# Nanobody design against glycerol dehydratase

The target is glycerol dehydratase from Bacillota, possibly a single domain of it.

Target sequence: MIIKKPSIFIYTNEPDSAALKETCAGIEEEGLFFELKEMEKSALDELAWHAANDSMLGSGIGIRGNHIALQMRGLDKGYNIQSYQNPTKEQCRKLGANSARAIKKLAFKE

Starting nanobody, numbered sequentially along the chain: DVQLQASGGGSVQAGGSLRLSCVASQNISSLQWMGWYRQVPGSQRERVALIINSMTIYAGSVEGRFTISRDNAKNSIYLQMNNLKPEDSAVYYCRAYRSENYWGQGTQVTVSS

Every structure here is computed, and every verdict on binding is a prediction from a modeled interface, not a measurement.

## S29->K/Q32->N

In the binder's CDR1, the S29 backbone hydrogen-bonds to target K105, and Q32 grazes target M72. What do a lysine and a shorter amide do here?

The design scores below its parent, the starting nanobody, which stays. The hydrogen bond disappears, and both new residues only brush target K105. Placing lysine near lysine may be unfavorable.

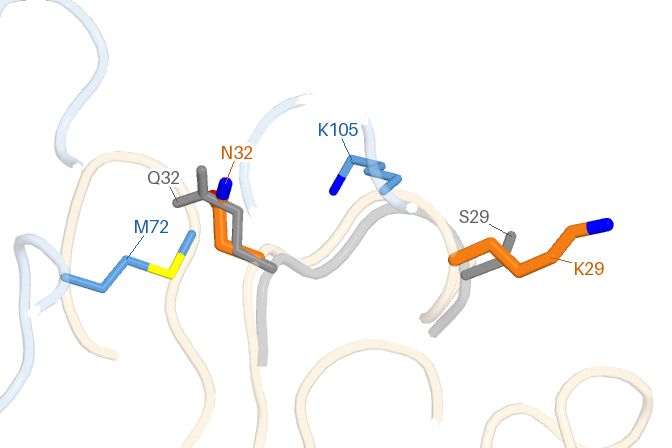
S29->K/Q32->N near target M72 and K105, with old side chains gray, new ones orange and target residues blue. Dashes in these pictures mark polar contacts in a single prediction; only those that persist from model to model count as bonds in the text.

## S30->D/L31->F

Next along CDR1, the S30 backbone bonds to target K105, which L31 hardly reaches. How do an acid and an aromatic ring fare?

This design ranks better and becomes the parent. The backbone bond passes to F31, while binder W33 gains a bond to the target R73 backbone, and binder I52 and M55 settle against target M72 and I81, respectively. The loop may seat better, though neither mutation can be credited alone.

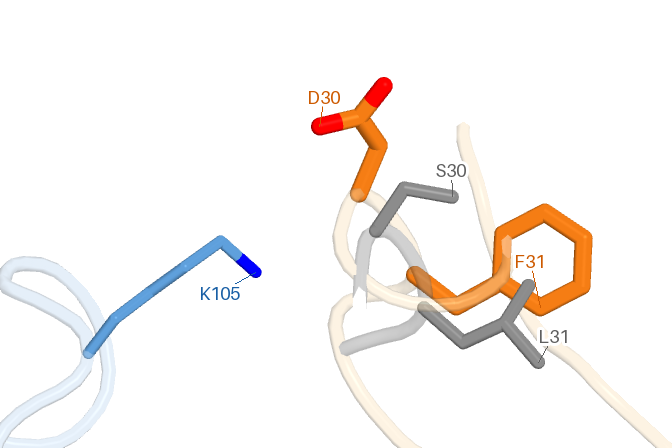
S30->D/L31->F beside target K105.

## S29->G/I52->V/N53->Y/R95->F

Binder S29 bonds to target K105. In CDR2, I52 rests on target M72, I81 and F108, while N53 meets K105 and bonds to the L106 backbone. In CDR3, R95 bonds to the target G74 backbone and forms a salt bridge with D76. Can all four be exchanged?

The calculation strongly disfavors the design and finds no reliable binding arrangement. Losing the salt bridge is a plausible cause, but the other mutations may contribute.

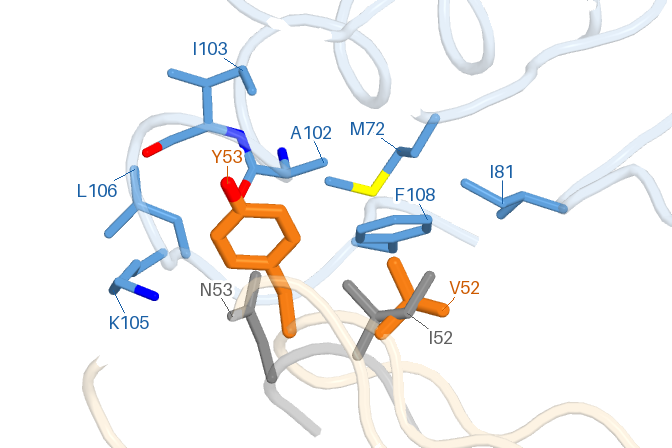
N53->Y and I52->V laid onto the parent's pose, near target M72, I81, K105, L106 and F108.

## M55->S

M55, in CDR2, lies against target I81, Q82 and F108. What happens when a small hydroxyl-bearing residue replaces it?

The design scores far above the parent and takes its place. S55 still touches target F108 and now hydrogen-bonds to its backbone, while binder N53 switches its bond from target L106 to A102. A short polar side chain apparently suits this exposed backbone better than a long, greasy one.

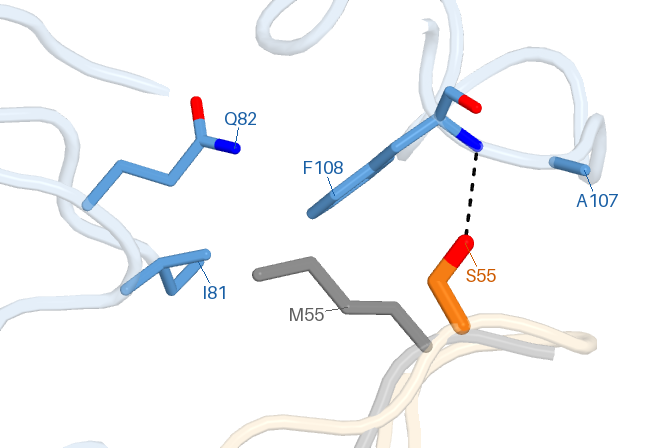
M55->S with target I81, Q82, A107 and F108.

## S29->H/R95->Y

Binder S29 now only skims target K105, while R95 still holds G74 and D76. Can histidine and tyrosine take over?

The design ranks far worse, with no dependable placement on the target. Tyrosine can donate a hydrogen bond but has no positive charge for target D76, which makes it the likelier culprit.

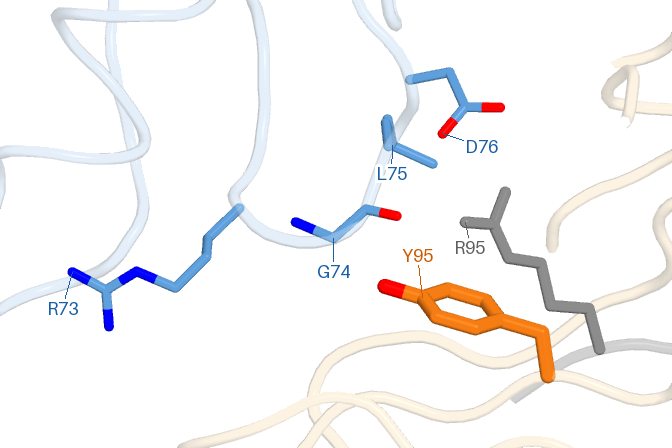
R95->Y near target R73, G74, L75 and D76.

## I52->R/Y97->F

Binder I52 sits among target M72, I81 and F108, and Y97 of CDR3 lies along R73 and G74. What follows from adding a charge at one and removing a hydroxyl at the other?

The result is far inferior by the score, and its position on the target is uncertain. Burying a long, charged arginine among nonpolar side chains is probably costly, although Y97->F is not tested alone.

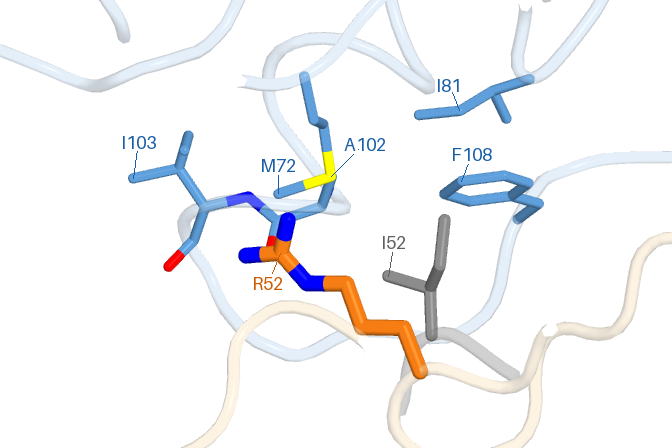
I52->R laid onto the parent's pose, among target M72, I81, A102 and F108.

## Q32->P/N53->G/S54->N/R98->S

Binder N53 bonds to the target A102 backbone and leans on K105. Binder Q32 and S54 just reach target M72 and A107, respectively, and R98 has no lasting contact. How much do these four matter?

The design ranks level with the parent, which is kept. G53 gives up the bond, but N54 bonds to the target K105 backbone, and the binder's F31 backbone also bonds to K105. These gains may offset the loss. P32 touches only lightly, and S98 stays clear.

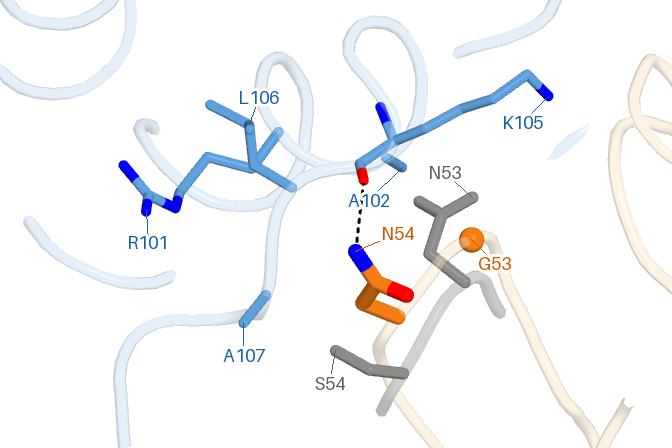
N53->G and S54->N near target A102, K105, L106 and A107.

## W33->Y/L50->A/R95->Y/Y97->F

Binder W33 covers target M72, G74 and L75 and bonds to the R73 backbone. L50, in CDR2, meets target L75, while R95 and Y97 engage the target loop from R73 to D76. What if they all change together?

The design scores far below the parent and adopts a different pose. Y33 keeps only target M72, A50 loses contact, Y95 grazes F108, and F97 moves to Y79 and I81. Too little probably remains to hold the target loop.

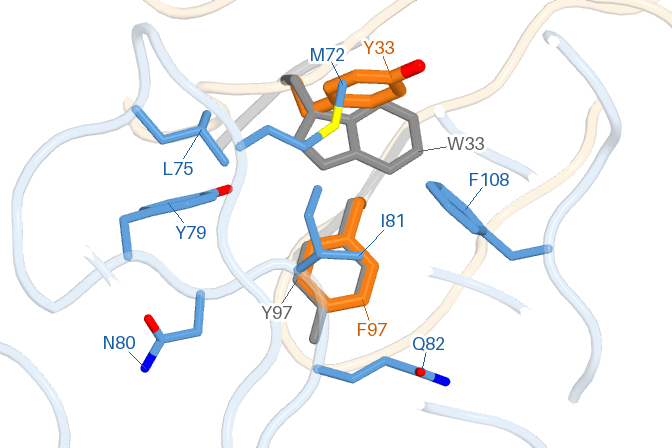
W33->Y and Y97->F with the old binder laid onto the new pose, near target M72, L75, Y79 and I81.

## I52->V/S54->D

Binder I52 contacts target M72, I81 and F108, and S54 is at the fringe of A107. Does trimming one and charging the other make a difference?

Together they are predicted to be harmless, and the parent stands. V52 trades target I81 for A102, D54 remains peripheral, and binder N53 regains its bond to the target L106 backbone. Valine seems large enough for this nonpolar patch.

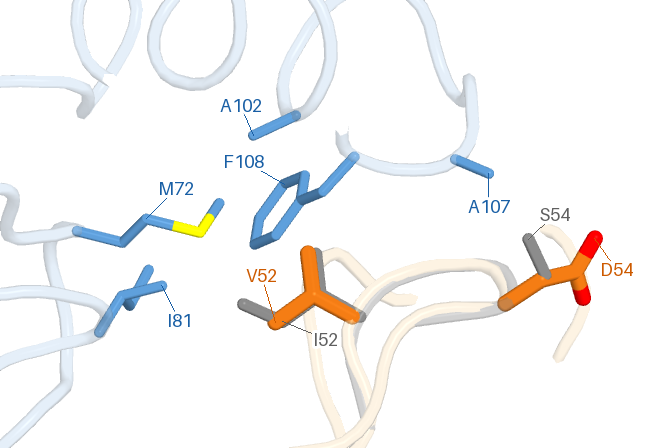
I52->V/S54->D near target M72, I81, A102, A107 and F108.

## N53->I/S55->Y

Binder N53 and S55 bond to the backbones of target A102 and F108, respectively. How do bulkier, more hydrophobic residues compare?

The design ranks worse. I53 retains contact with target K105, and Y55 spreads over I81, Q82, F108 and E110, bonding to Q82. Yet both backbone bonds vanish, as does binder W33's bond to target R73. The added surface apparently cannot repay those losses.

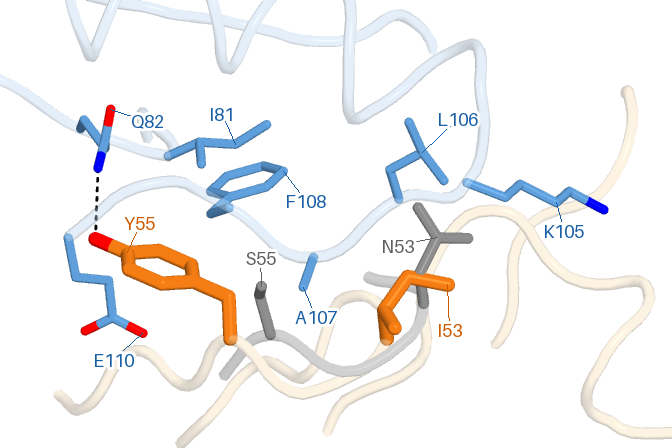
N53->I/S55->Y with target I81, Q82, K105, F108 and E110.

## L50->I

Binder L50 rests against target L75. Will its isomer behave the same way?

The calculation disfavors it by a wide margin. I50 still meets target L75, but N101 of CDR3 loses its bond to the target G74 backbone, and binder N53 shifts from target A102 to L106. Branching nearer the backbone may disturb the fit, though these contacts hardly explain so large a drop.

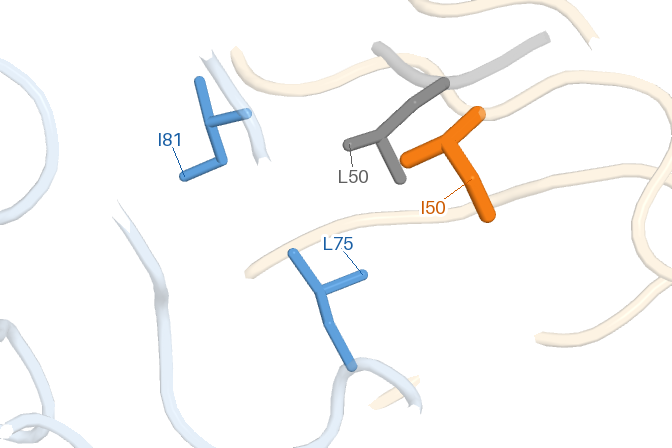
L50->I beside target L75 and I81.

## S55->T

Binder S55 touches target F108 and bonds to its backbone. What does an extra methyl group change?

The score is essentially unchanged, and serine is retained. T55 keeps both interactions, although binder I52 loses touch with target F108. The shared hydroxyl on a short side chain is probably what counts.

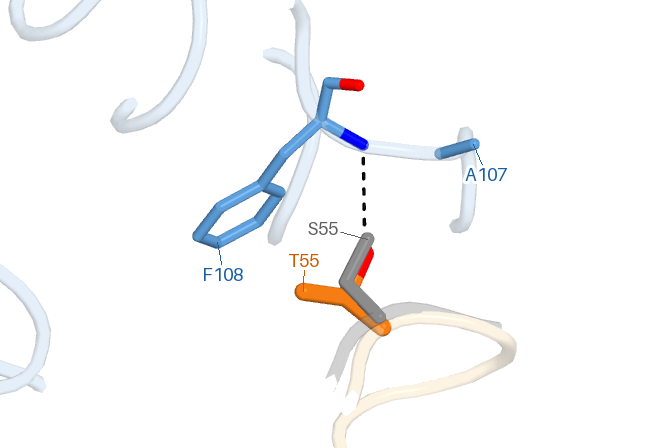
S55->T next to target A107 and F108.

## L50->Y

Back at binder L50, whose partner is target L75, how does an aromatic ring do?

It scores far below the parent. Y50 reaches target Y79 as well as L75, and binder Y37 gains a bond to target D76. However, framework R47 loses its bonds to the target Y79 and N80 backbones, and binder N101 releases G74. As with isoleucine, a different shape here seems to unsettle nearby hydrogen bonds.

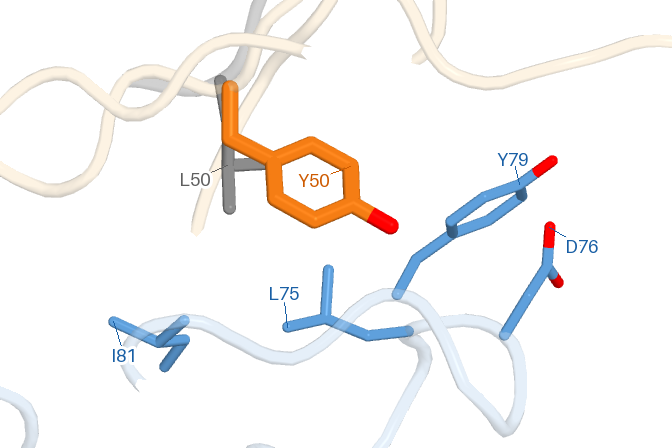
L50->Y among target L75, D76, Y79 and I81.

## S29->F/Q32->L/I52->V/E100->S

Binder S29 and Q32 lightly touch target K105 and M72, respectively. I52 sits against target M72, I81 and F108, and E100 of CDR3 makes no stable contact. What comes of changing this set?

The design is superior by the score and becomes the parent. L32 now nestles against target M72, and V52 again swaps I81 for A102. F29 stays marginal and S100 stays clear. Leucine against methionine is a plausible source of the gain, but no design isolates it.

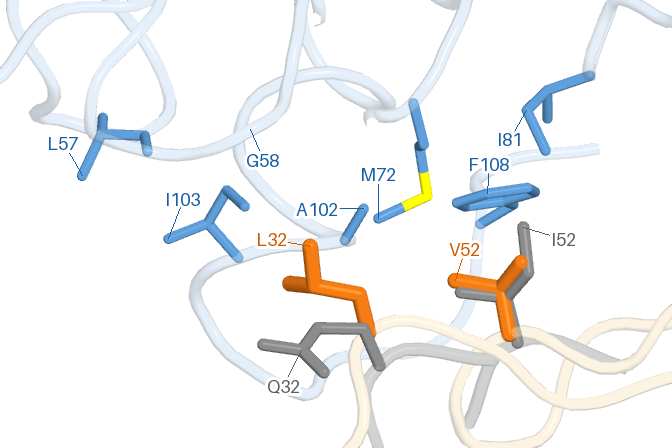
I52->V and Q32->L near target M72, I81, A102 and F108.

## V52->W

Binder V52 contacts target M72, A102 and F108. What would tryptophan do in its place?

The mutation is predicted to be very harmful. W52 keeps those partners and adds target I81, so lost contacts are not the explanation. The ring is probably too large to fit comfortably.

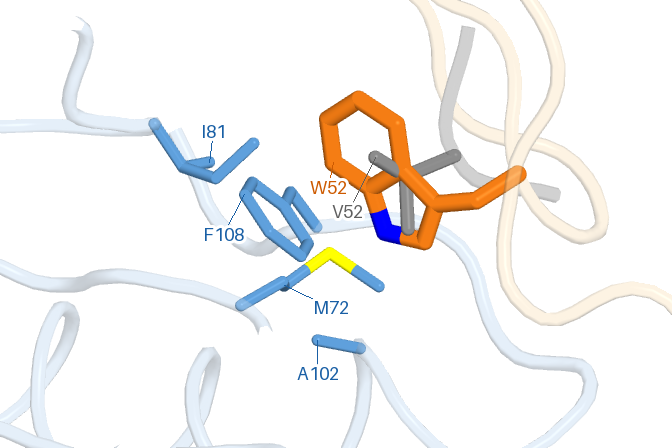
V52->W among target M72, I81, A102 and F108.

## V52->Y/S55->G

With binder V52 against target M72, A102 and F108, and S55 bonded to the F108 backbone, how do tyrosine and glycine fare?

The design ranks far worse, and no trustworthy pose emerges. Tyrosine likely crowds the patch as tryptophan seems to, while glycine removes the hydroxyl at 55.

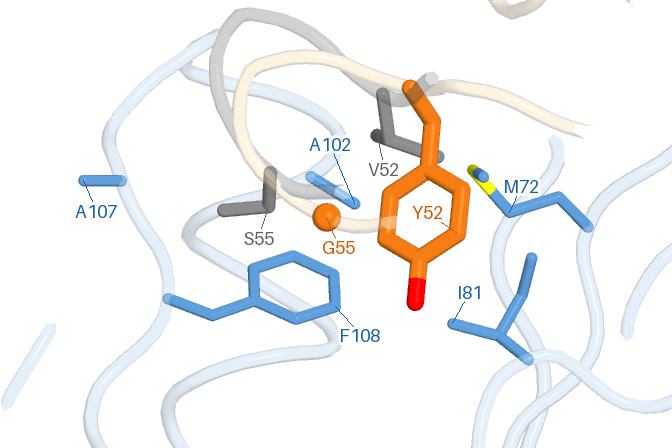
V52->Y/S55->G laid out near target M72, I81, A102, A107 and F108.

## The final design

The best design carries S29->F/S30->D/L31->F/Q32->L/I52->V/M55->S/E100->S. It scores far above the start, and its interface is predicted with confidence.

Final sequence: DVQLQASGGGSVQAGGSLRLSCVASQNIFDFLWMGWYRQVPGSQRERVALIVNSSTIYAGSVEGRFTISRDNAKNSIYLQMNNLKPEDSAVYYCRAYRSSNYWGQGTQVTVSS

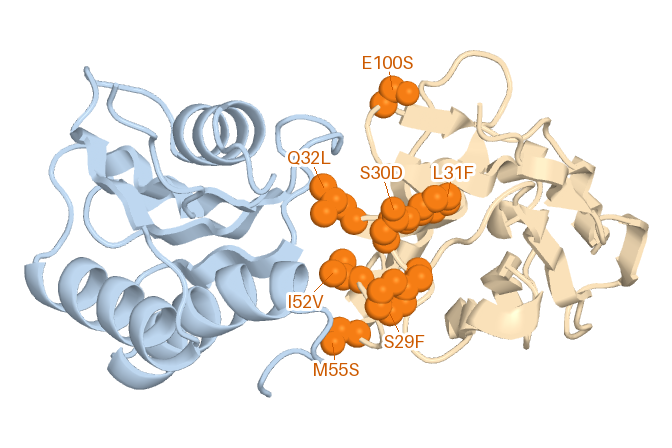
The final complex, with the target pale blue, the binder pale orange and side chains that differ from the start as orange spheres.

What does this target want from a binder? The predictions favor hydrogen bonds to its exposed loop backbone, combined with well-fitted nonpolar contacts. Binder W33, R95, Y97 and N101 hold the target loop from R73 to D76, with R95 supplying the charge for D76, and binder R47 holds target Y79 and N80.

Around these, the calculation favors leucine at binder position 50 against target L75, valine or isoleucine at 52 against M72 and F108, and serine or threonine at 55 for the F108 backbone. Leucine at 32 may help against target M72. Binder N53 bonds to target A102 but appears replaceable when a neighbor compensates.

The predictions argue against reshaping binder L50 or putting a bulky residue at 52. They also disfavor designs with arginine at 52, an aromatic at 95 or no short hydroxyl side chain at 55, although the mutations at 95 and the arginine at 52 are only tested in combination.